Target, the mitotic checkpoint protein BUB3.3 from Arabidopsis thaliana: MSGDRLEFENPIEDAVSRLRFSPQSNNLLVASWDSYLRLYDVESSSLSLELNSQAALLDCCFENESTSFTSGSDGFIRRYDLNAGTVDTIGRHDDISTSIVYSYEKGEVISTGFDEKIKFWDTRQRESLVFSTDAGGAVGCVTVSGNNLVVCVDASMHIYDLRNLDEAFQSYASQVEVPIRCITSVPYSRGYAVGSVDGRVAVDFPNTSCSSEIKYSFRCHPKSRNGRLDGVCINAIEFSPCGSGTFVTGDNEGYVISWNAKSRRRLNELPRYSNSIASLAFDHTGELLAIASSHTYQDAKEKEEAPQVFIHRL

Starting nanobody (VHH), numbered sequentially along the chain: QVQLQESGGGLVQPGGSLRLSCAASGGTFSSYAMSWVRQAPGEGREWVSSIGWSGFITFYADSVKGRFTIARDNVKNTLYLLMDSLKSDDTAVYYCAKHQHNMPLARFDHWGQGTQVTVSS

In silico complex, binder last:
């Protein structure tokens, strides 16, 4: 196992759902099914905050250094004051809320849920819910980049223009042709990288007019390797922010692998972690990679050892 | 205390249909993520189907897709499994179960007593 393991005052007692670094600092959010939102200062190697939120937390995001949000199993969207150490609710989905992201372009929180809704929240308004639209199916994962929101439903990307939400979403069929488990934007293009439930990665370019943006896909574990790695779910995919084309994948067998999207080469493989890789996050400089070794409930054969979070220095 | 009681099982011929019910009491049924799980003679428990707490989203094992339908009535606090085109392989004790954390596919924290379904030619 690679990296420095983080220590918590209340040990993580159930799945880690999401890791997120602050876009401005080395503050790390850790969302868990044990209902705690944890804030860790990686620079000082110290825990800043643990808040019990009374529901399994499924995703988290920063607005800024003092404010964050979570989505939860009870459908509530919660806002956290990270300085005061307080939590309140700003609204709710009609079923489990699975994903939450912050759009800096709109200044709004965007959430999805099993009610098949996408909800937009602006806490600067007296009524926080400012818009709601159909996701077009059961949402598997979400990303926001600039003015585009991408919501993955089965093997399709549902692409919304945040400047024109009155229009129907564009549906784009991914090359993986099986359910998409994770998605991230390609930082140097208008492309997206996706990981599938069956161990494939695709780099897709919806609406490209650039002839050099050629879509491709591959298996993370080639069939010439041990056959028991065939069909291993890709739980996390993240690009380094430093523009080199480096991205990382984390899978249900505990492998963290780095790739270069421009050269299409496998770069490095970290020593296998004891649990599945549930989440990955780069810090804003690309010098640190946070790694959640945690069960994900995606496979009945999955190990359920104590969840752990590691900081790998690049 | 959450209590779950199944009913509607019985003997049916291949190709037949049954509707199972699960009455819930002792809690707030409308907040539960629920599943049906079955156990055939001499085998372990097999997940059949799951439903989110509002009923918007459902999941099915491949072995039952297109033949079984999970549903819920949050006014009557009842979970259903509509079983069509039954096969001998469907013979089992069927349990309803409540998930921890209101999350489908999480571990179960409460179980019913089970109802027997027998499909015999």
């Amino acid at each position: 196992m690679s990296g420095d393991r983080l220590e918590f005052e209340n040990p993580i007692e159930d799945a880690v759902s999401r890791l997120r670094f602050s876009p401005q600092s080395n503050n790390l959010l850790v969302a868990s099914w044990d209902s705690y939102l944890r804030l860790y200062d990686v620079e000082s190697s110290s825990l800043s905050l643990e808040l019990n939120s009374q529901a399994a937390l499924l995703d988290c995001c920063f607005e800024n250094e003092s404010t964050s949000f979570t989505s939860g199993s009870d459908g509530f969207i919660r806002r956290y004051d990270l300085n005061a150490g307080t939590v309140d609710t700003i609204g709710r989905h009609d079923d489990i809320s699975t994903s939450i992201v912050y759009s800096y372009e709109k200044g709004e929180v965007i959430s999805t849920g099993f009610d098949e809704k996408i909800k937009f929240w602006d806490t600067r308004q007296r009524e926080s819910l400012v818009f709601s639209t159909d996701a077009g199916g059961a949402v598997g994962c979400v990303t926001v980049s600039g003015n585009n929101l991408v919501v993955c439903v089965d093997a399709s990307m549902h692409i919304y223009d945040l400047r024109n939400l009155d229009e129907a979403f564009q549906s784009y069929a991914s090359q993986v042709e099986v359910p998409i488990r994770c998605i991230t934007s390609v930082p140097y293009s208008r492309g997206y990288a996706v990981g599938s439930v069956d161990g494939r990665v695709a780099v897709d370019f919806p609406n490209t007019s650039c002839s050099s943006e050629i879509k491709y896909s591959f298996r993370c574990h080639p069939k010439s390797r041990n056959g028991r790695l065939d069909g291993v779910c890709i739980n996390a995919i993240e690009f380094s922010p430093c523009g080199s084309g480096t991205f990382v994948t984390g899978d249900n067998e505990g492998y963290v692998i780095s790739w270069n999207a421009k050269s299409r080469r496998r770069l490095n493989e970290l020593p296998r972690y004891s649990n599945s890789i549930a989440s990955l996050a780069f810090d804003h400089t690309g010098e640190l990679l946070a790694i959640a070794s945690s069960h994900t409930y995606q496979d009945a054969k999955e190990k359920e050892e104590a969840p752990q979070v590691f900081i790998h220095r690049l | 205390q959450v209590q779950l009681q199944e009913s509607g099982g019985g003997l049916v011929q291949p190709g037949g249909s049954l509707r199972l019910s699960c009455a819930a009491s002792g809690g707030t049924f409308s907040s539960y993520a629920m599943s049906w799980v079955r156990q055939a003679p001499g085998e372990g428990r097999e997940w059949v189907s799951s439903i989110g707490w509002s009923g918007f989203i459902t999941f099915y094992a491949d072995s039952v897709k297109g033949r079984f339908t999970i549903a819920r009535d949050n006014v009557k606090n009842t979970l259903y499994l509509l079983m069509d085109s039954l096969k001998s392989d469907d013979t089992a004790v069927y349990y309803c179960a409540k998930h921890q954390h209101n999350m489908p596919l999480a571990r179960f924290d409460h179980w019913g007593q089970g109802t027997q379904v027998t499909v015999s030619s």

All structures and binding outcomes here are computed predictions, and none has been tested by experiment.

## Variant 1: N102Y

Binder N102, in CDR3, only grazes target S73 and I96. How does N102Y stack up against the starting design, the initial template, on predicted binding?

Result: Behind it. The variant cannot be placed on the target with confidence, perhaps because this spot has too little room for a ring. The template stays.

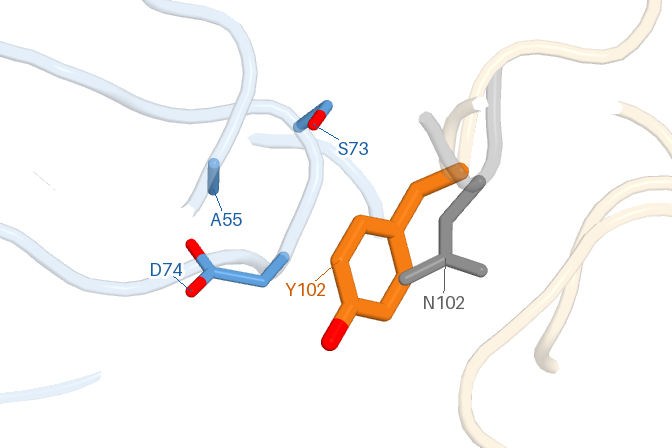
N102Y beside target A55, S73 and D74, with the old side chain in gray, the new one in orange and target residues in blue. Dashes in these pictures mark polar contacts in a single prediction; some don't hold up in repeat predictions, and the text doesn't count them.

## Variant 2: F56N

Binder F56, in CDR2, rests against target D115. Could F56N weaken the interaction?

Result: Unlikely; predicted binding stays similar. N56 trades that contact for a hydrogen bond to target D95, which suggests the ring is dispensable. The template keeps F56.

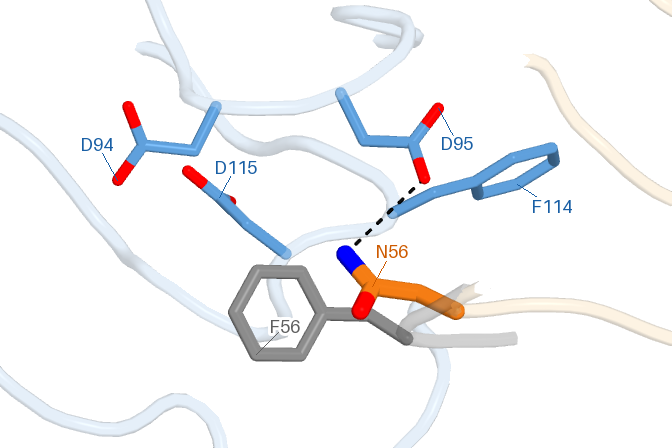
F56N with target D94, D95, F114 and D115.

## Variant 3: R107N

Binder R107, in CDR3, forms a salt bridge with target E304. Is R107N a help, a hindrance, or neither for binding?

Result: A large hindrance in the prediction, with no reliable pose. Asparagine is short and neutral, so losing the charge pair is the likely cause. R107 stays.

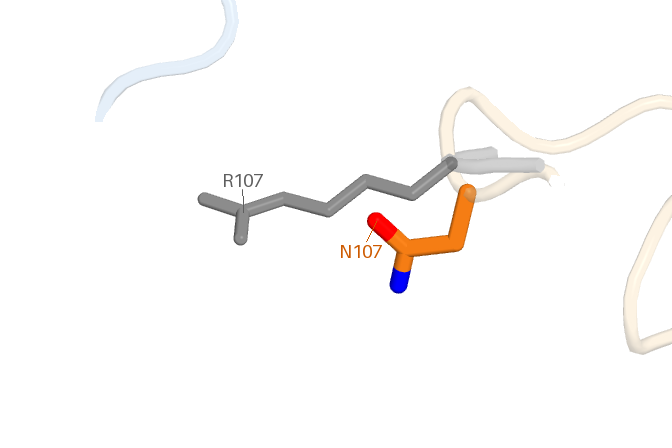
R107N, with the old binder laid onto the new pose and no target residue near enough to draw.

## Variant 4: N102G

Binder N102 makes only faint contact with target S73 and I96. How does N102G compare with the template?

Result: Ahead of it in predicted binding. G102 brushes the same residues, and binder A106 loses its packing against target W33, so the contacts do not explain the gain. Glycine may relieve crowding or let the loop bend more easily. This variant becomes the template.

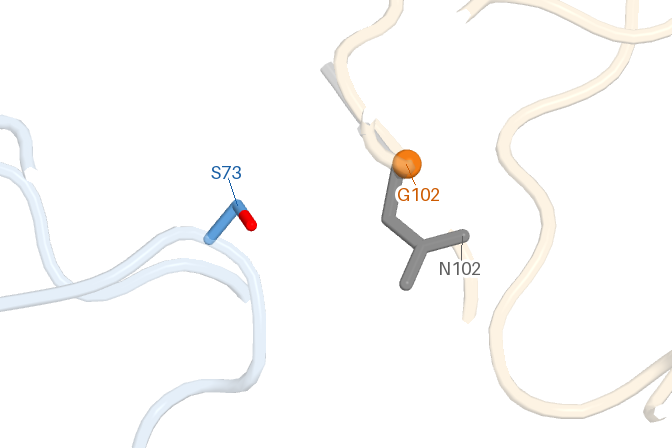
N102G beside target S73.

## Variant 5: P104Y and A106L

In CDR3, binder P104 lies against target I96 and F114, while binder A106 skims target W33 and Y297. Could P104Y with A106L weaken the interaction?

Result: Yes, the pair is predicted to weaken it greatly, and no dependable pose emerges. Extra bulk or the loss of proline's rigidity could distort the loop, but neither substitution can be blamed alone. Both are dropped.

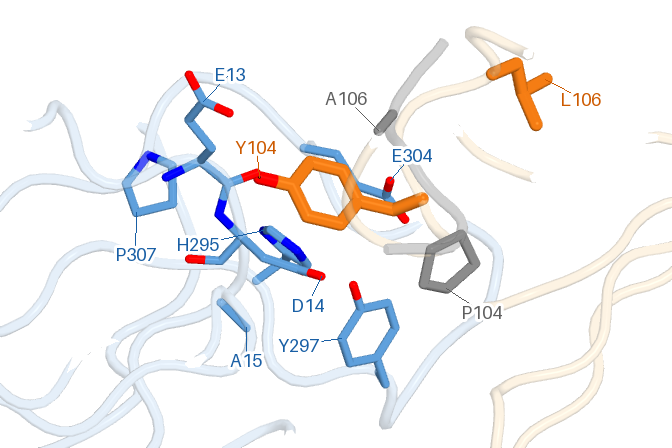
P104Y and A106L near target D14, Y297 and E304, with the old binder laid onto the new pose.

## Variant 6: G52D

Binder G52, in CDR2, just reaches target D95. What is the verdict on G52D: help, hindrance, or neither?

Result: A large hindrance to predicted binding, leaving the pose uncertain. Aspartate would put a negative charge beside target D95, so repulsion is plausible, as is crowding. The template is unchanged.

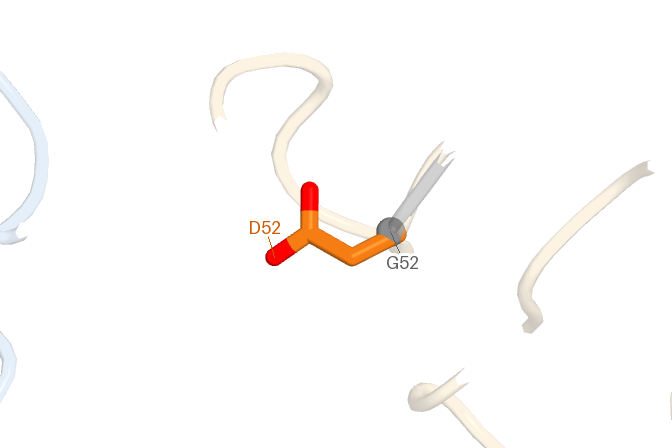
G52D, with the old binder overlaid on the new pose and no target residue close enough to show.

## Variant 7: G102Q

Binder G102 lightly touches target S73 and I96. Where does G102Q stand against the template on binding?

Result: Far behind it in the prediction, without a trustworthy pose. Glycine outranks asparagine, tyrosine and glutamine here, suggesting a tight space or a backbone shape that disfavors side chains. G102 stays.

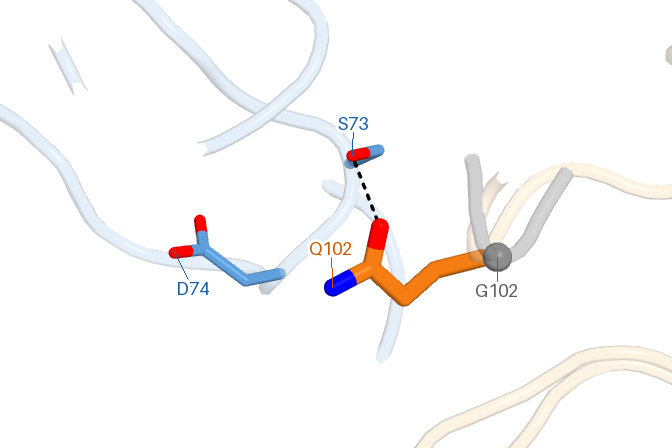
G102Q beside target S73 and D74.

## Variant 8: G52N and I57R

Binder G52 sits at the edge of target D95, and binder I57, also in CDR2, leans on target F114. Could G52N with I57R weaken the interaction?

Result: Yes, predicted binding falls sharply, and the binder has no well-defined placement. Asparagine may crowd position 52, or arginine may spoil a hydrophobic contact; this variant cannot separate the two. Neither is kept.

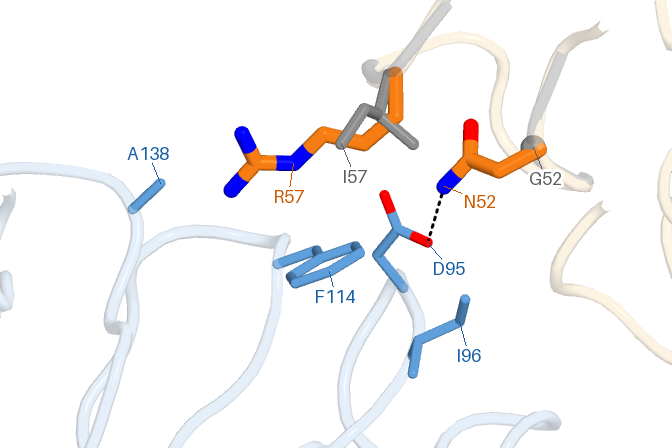
G52N and I57R with target D95, I96, F114 and A138, the old binder laid onto the new pose.

## Variant 9: G52S and Q100K

Binder G52 has only marginal contact with target D95, as does binder Q100, in CDR3, with target D14 and Y297. Are G52S and Q100K together a help, a hindrance, or neither?

Result: A large help to predicted binding. S52 hydrogen-bonds to target D95 and packs against F114, while K100 forms a salt bridge with target D14. A small hydroxyl and a positive charge both suit acidic partners, so either or both may contribute. Both enter the template.

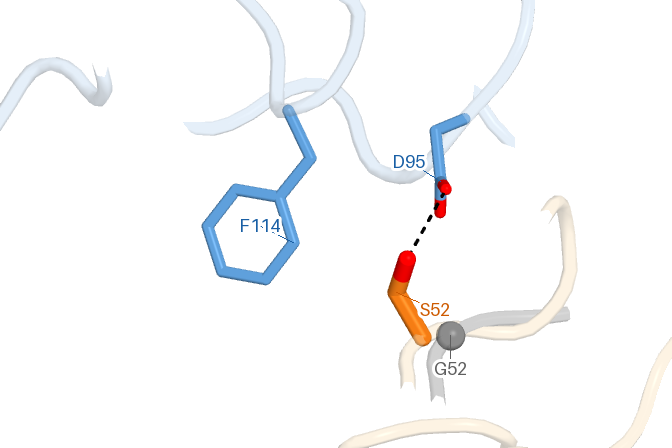
G52S with target D95 and F114.

## Variant 10: S54K and H101M

In CDR2, binder S54 hydrogen-bonds to target D95 and the D94 backbone. In CDR3, binder H101 hydrogen-bonds to target D14 and S73 and rests on W33 and A56. How does S54K with H101M stack up against the template?

Result: Behind it in predicted binding. K54 gains a salt bridge with target D94 but lacks serine's side-chain hydrogen bonds. M101 touches target A55 and A56 and keeps the backbone bond to S73, but loses D14 and W33. The lost interactions seem to outweigh the gains, which include new contacts from binder F56 to target D94 and D95. The cost cannot be split between the substitutions, and both are dropped.

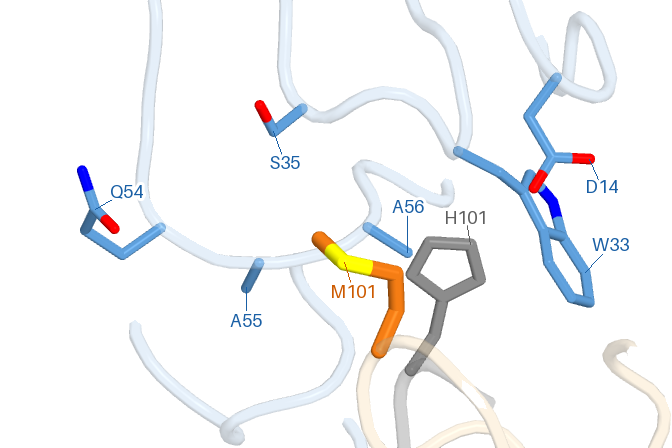
H101M with target residues including D14, W33, A55 and A56.

## Variant 11: H101Y and M103I

Binder H101 engages target D14, W33, A56 and S73, while binder M103 nestles among target W33, L58, S73 and I96. Could H101Y with M103I weaken the interaction?

Result: Unlikely; the pair is expected to strengthen it slightly. Y101 preserves histidine's contacts and adds packing against target D14. I103 keeps target W33 and S73 but gives up L58 and I96, and binder P104 also loses target I96. A larger ring that still donates a hydrogen bond may suit position 101, though neither substitution is tested alone. Both join the template.

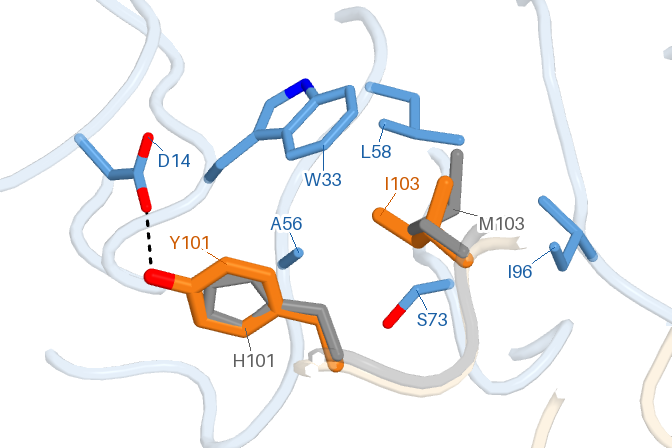
H101Y and M103I with target D14, W33, A56, L58, S73 and I96.

## Variant 12: W53Y

Binder W53, in CDR2, hydrogen-bonds to the backbone of target S73 and spreads over D74, D94, D95 and I96. Does W53Y help binding, hinder it, or neither?

Result: It hinders predicted binding. Y53 hydrogen-bonds to the backbones of target D74, D95 and I96 but packs against only the last two. Binder S54 and F56 also lose contacts with target D94, and binder I57 with target E116. Tryptophan's broad surface probably matters more than added hydrogen bonds. W53 stays.

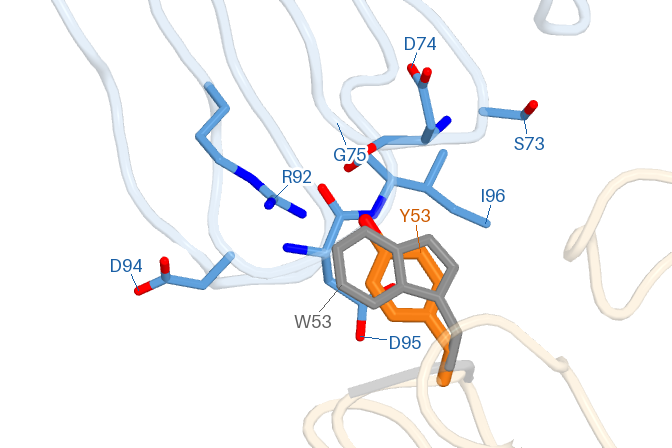
W53Y with target residues including S73, D74, D94, D95 and I96.

## Variant 13: F56Q

Binder F56 now lies against target D94 and D115. How does F56Q measure up to the template?

Result: Roughly level in predicted binding. Q56 retains only target D115, and binder S54 loses its bond to the target D94 backbone. As with F56N, a neutral polar side chain appears to serve about as well as the ring. The template stays.

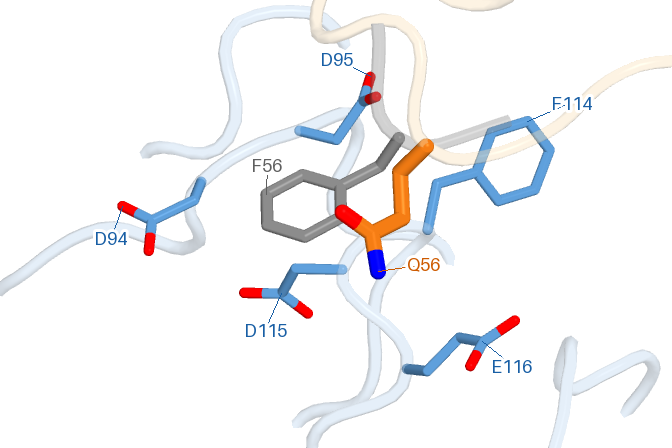
F56Q with target D94, D95, F114, D115 and E116.

## Variant 14: F56R

The target residues that binder F56 touches, D94 and D115, are both acidic. Could F56R weaken the interaction?

Result: Unlikely; modelled binding is slightly stronger. R56 packs against target D115 and E116 and forms a salt bridge with E116, although binder S52 loses target F114 and binder S54 its bond to target D94. Since the neutral replacements make little difference, positive charge is the likely advantage. R56 is carried forward.

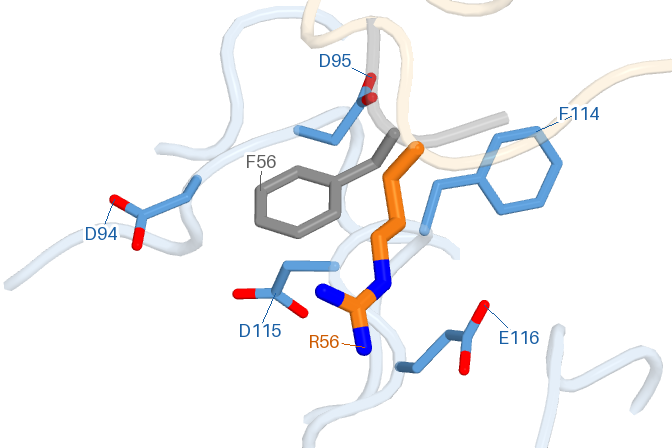
F56R with target D94, D95, F114, D115 and E116.

## Variant 15: S52F

Binder S52 hydrogen-bonds to target D95. What is the verdict on S52F: help, hindrance, or neither?

Result: A large hindrance to computed binding, with no convincing pose. Phenylalanine removes the hydroxyl and adds bulk. Every variant with something larger than serine here fares badly, which points to limited space. S52 stays.

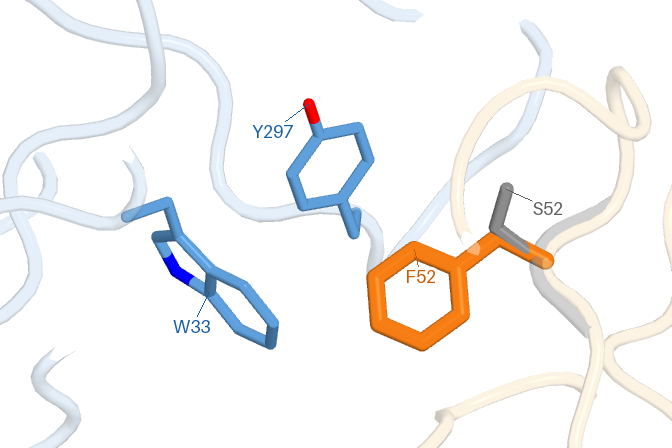
S52F with target W33 and Y297, the old binder overlaid on the new pose.

## Variant 16: L105Y

Binder L105, in CDR3, only brushes target Y297 and Q298. How does L105Y stack up against the template?

Result: Roughly level in predicted binding. Y105 packs against target W33, Y297 and Q298. Binder I103 regains target L58, and binder K100 recovers a salt bridge with target D14 that had lapsed. Why these additions bring no clear benefit is not evident from the contacts. The template keeps L105.

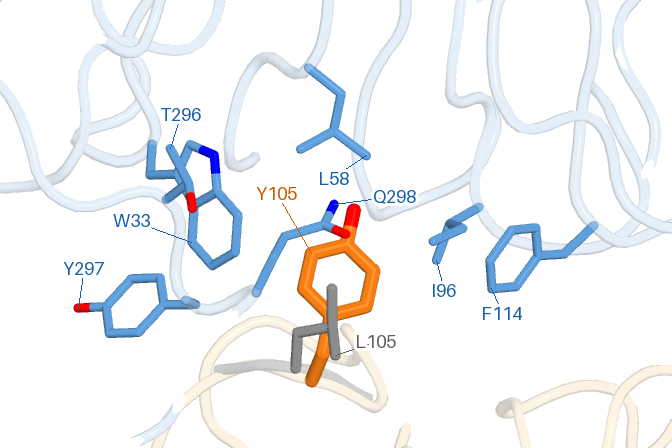
L105Y with target residues including W33, L58, Y297 and Q298.

## Variant 17: L105W

Binder L105 still has just a light hold on target Y297 and Q298. Could L105W weaken the interaction?

Result: Unlikely; it is predicted to strengthen it slightly. W105 lies against target W33, I96, F114 and Y297. Its larger ring system reaches the hydrophobic I96 and F114, where tyrosine does not pack, which may explain the small edge. W105 enters the template.

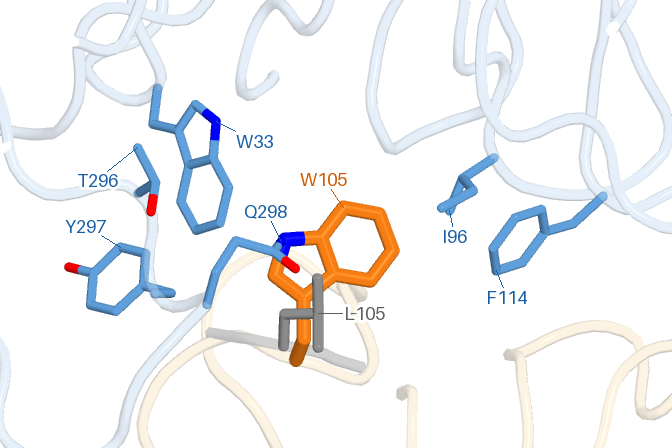
L105W with target residues including W33, I96, F114 and Y297.

## Variant 18: F59M and W105L

Binder F59, in CDR2, rests on target F114, and binder W105 spans target W33, I96, F114 and Y297. Is F59M with W105L a help, a hindrance, or neither?

Result: A hindrance to predicted binding. M59 scarcely reaches target F114, and L105 returns to grazing target Y297 and Q298. Reduced aromatic packing is the likely cause, despite new contacts from binder W53 and I103. Variant 17 suggests that losing W105 explains some of the drop, while F59M is never tested alone. Neither is kept.

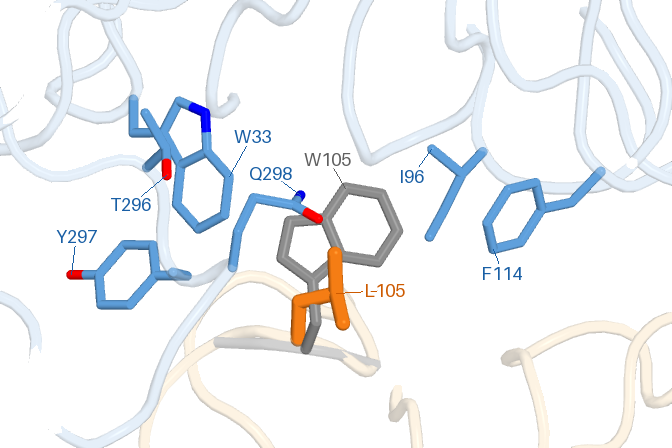
W105L with target residues including W33, I96, F114, Y297 and Q298.

## Variant 19: I57L

Binder I57 now sits against target F114, E116 and A138. How does I57L compare with the template?

Result: Slightly behind it in predicted binding. L57 touches the same residues, but contacts shift elsewhere. Binder R56 loses its packing against target E116, and binder W105 against target I96 and Y297, while binder W53 and P104 gain contacts. Leucine's different branching may subtly change how the loops sit. I57 stays.

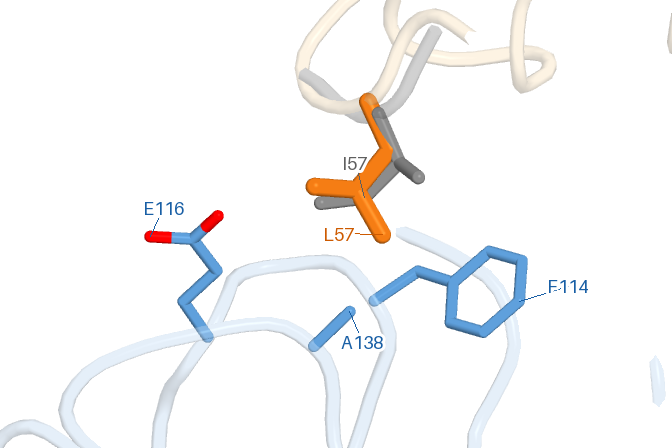
I57L with target F114, E116 and A138.

## The best design

Variant 17 ranks highest, with a confidently modelled interface and predicted binding far better than that of the start. It carries G52S, F56R, Q100K, H101Y, N102G, M103I and L105W.

Its sequence: QVQLQESGGGLVQPGGSLRLSCAASGGTFSSYAMSWVRQAPGEGREWVSSISWSGRITFYADSVKGRFTIARDNVKNTLYLLMDSLKSDDTAVYYCAKHKYGIPWARFDHWGQGTQVTVSS

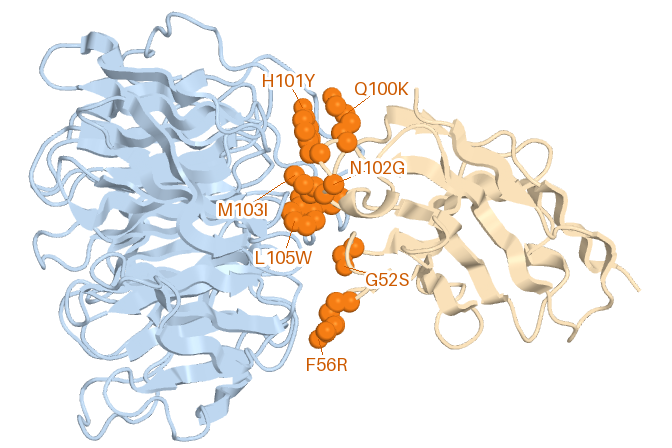
The whole final complex, with the target in pale blue, the binder in pale orange and side chains that differ from the start as orange spheres.

## What this target wants

The predictions favor a binder that meets the target's acidic residues with hydrogen-bond donors or positive charges and covers target W33, I96, F114 and Y297 with hydrophobic side chains.

In CDR2, they favor serines at 52 and 54 for bonding to target D95, with a broad tryptophan between them. Binder I57 and F59 cover target F114. Position 56 is tolerant, with a slight preference for arginine near target D115 and E116.

In CDR3, they favor a hydrogen-bonding ring at 101 facing target D14, glycine at 102, and a hydrophobic run of I103, P104, W105 and A106. Arginine at 107 pairs with target E304. The salt bridges from binder K100 and R56 are less certain, since neither appears in the final model.

The predictions argue against side chains larger than serine at 52, added bulk at 102, tyrosine at 53, enlarging 104 and 106 together, and removing the arginine at 107. They also caution against judging a substitution by its added contacts alone: L105Y makes new ones without a clear gain, while N102G improves predicted binding without adding any.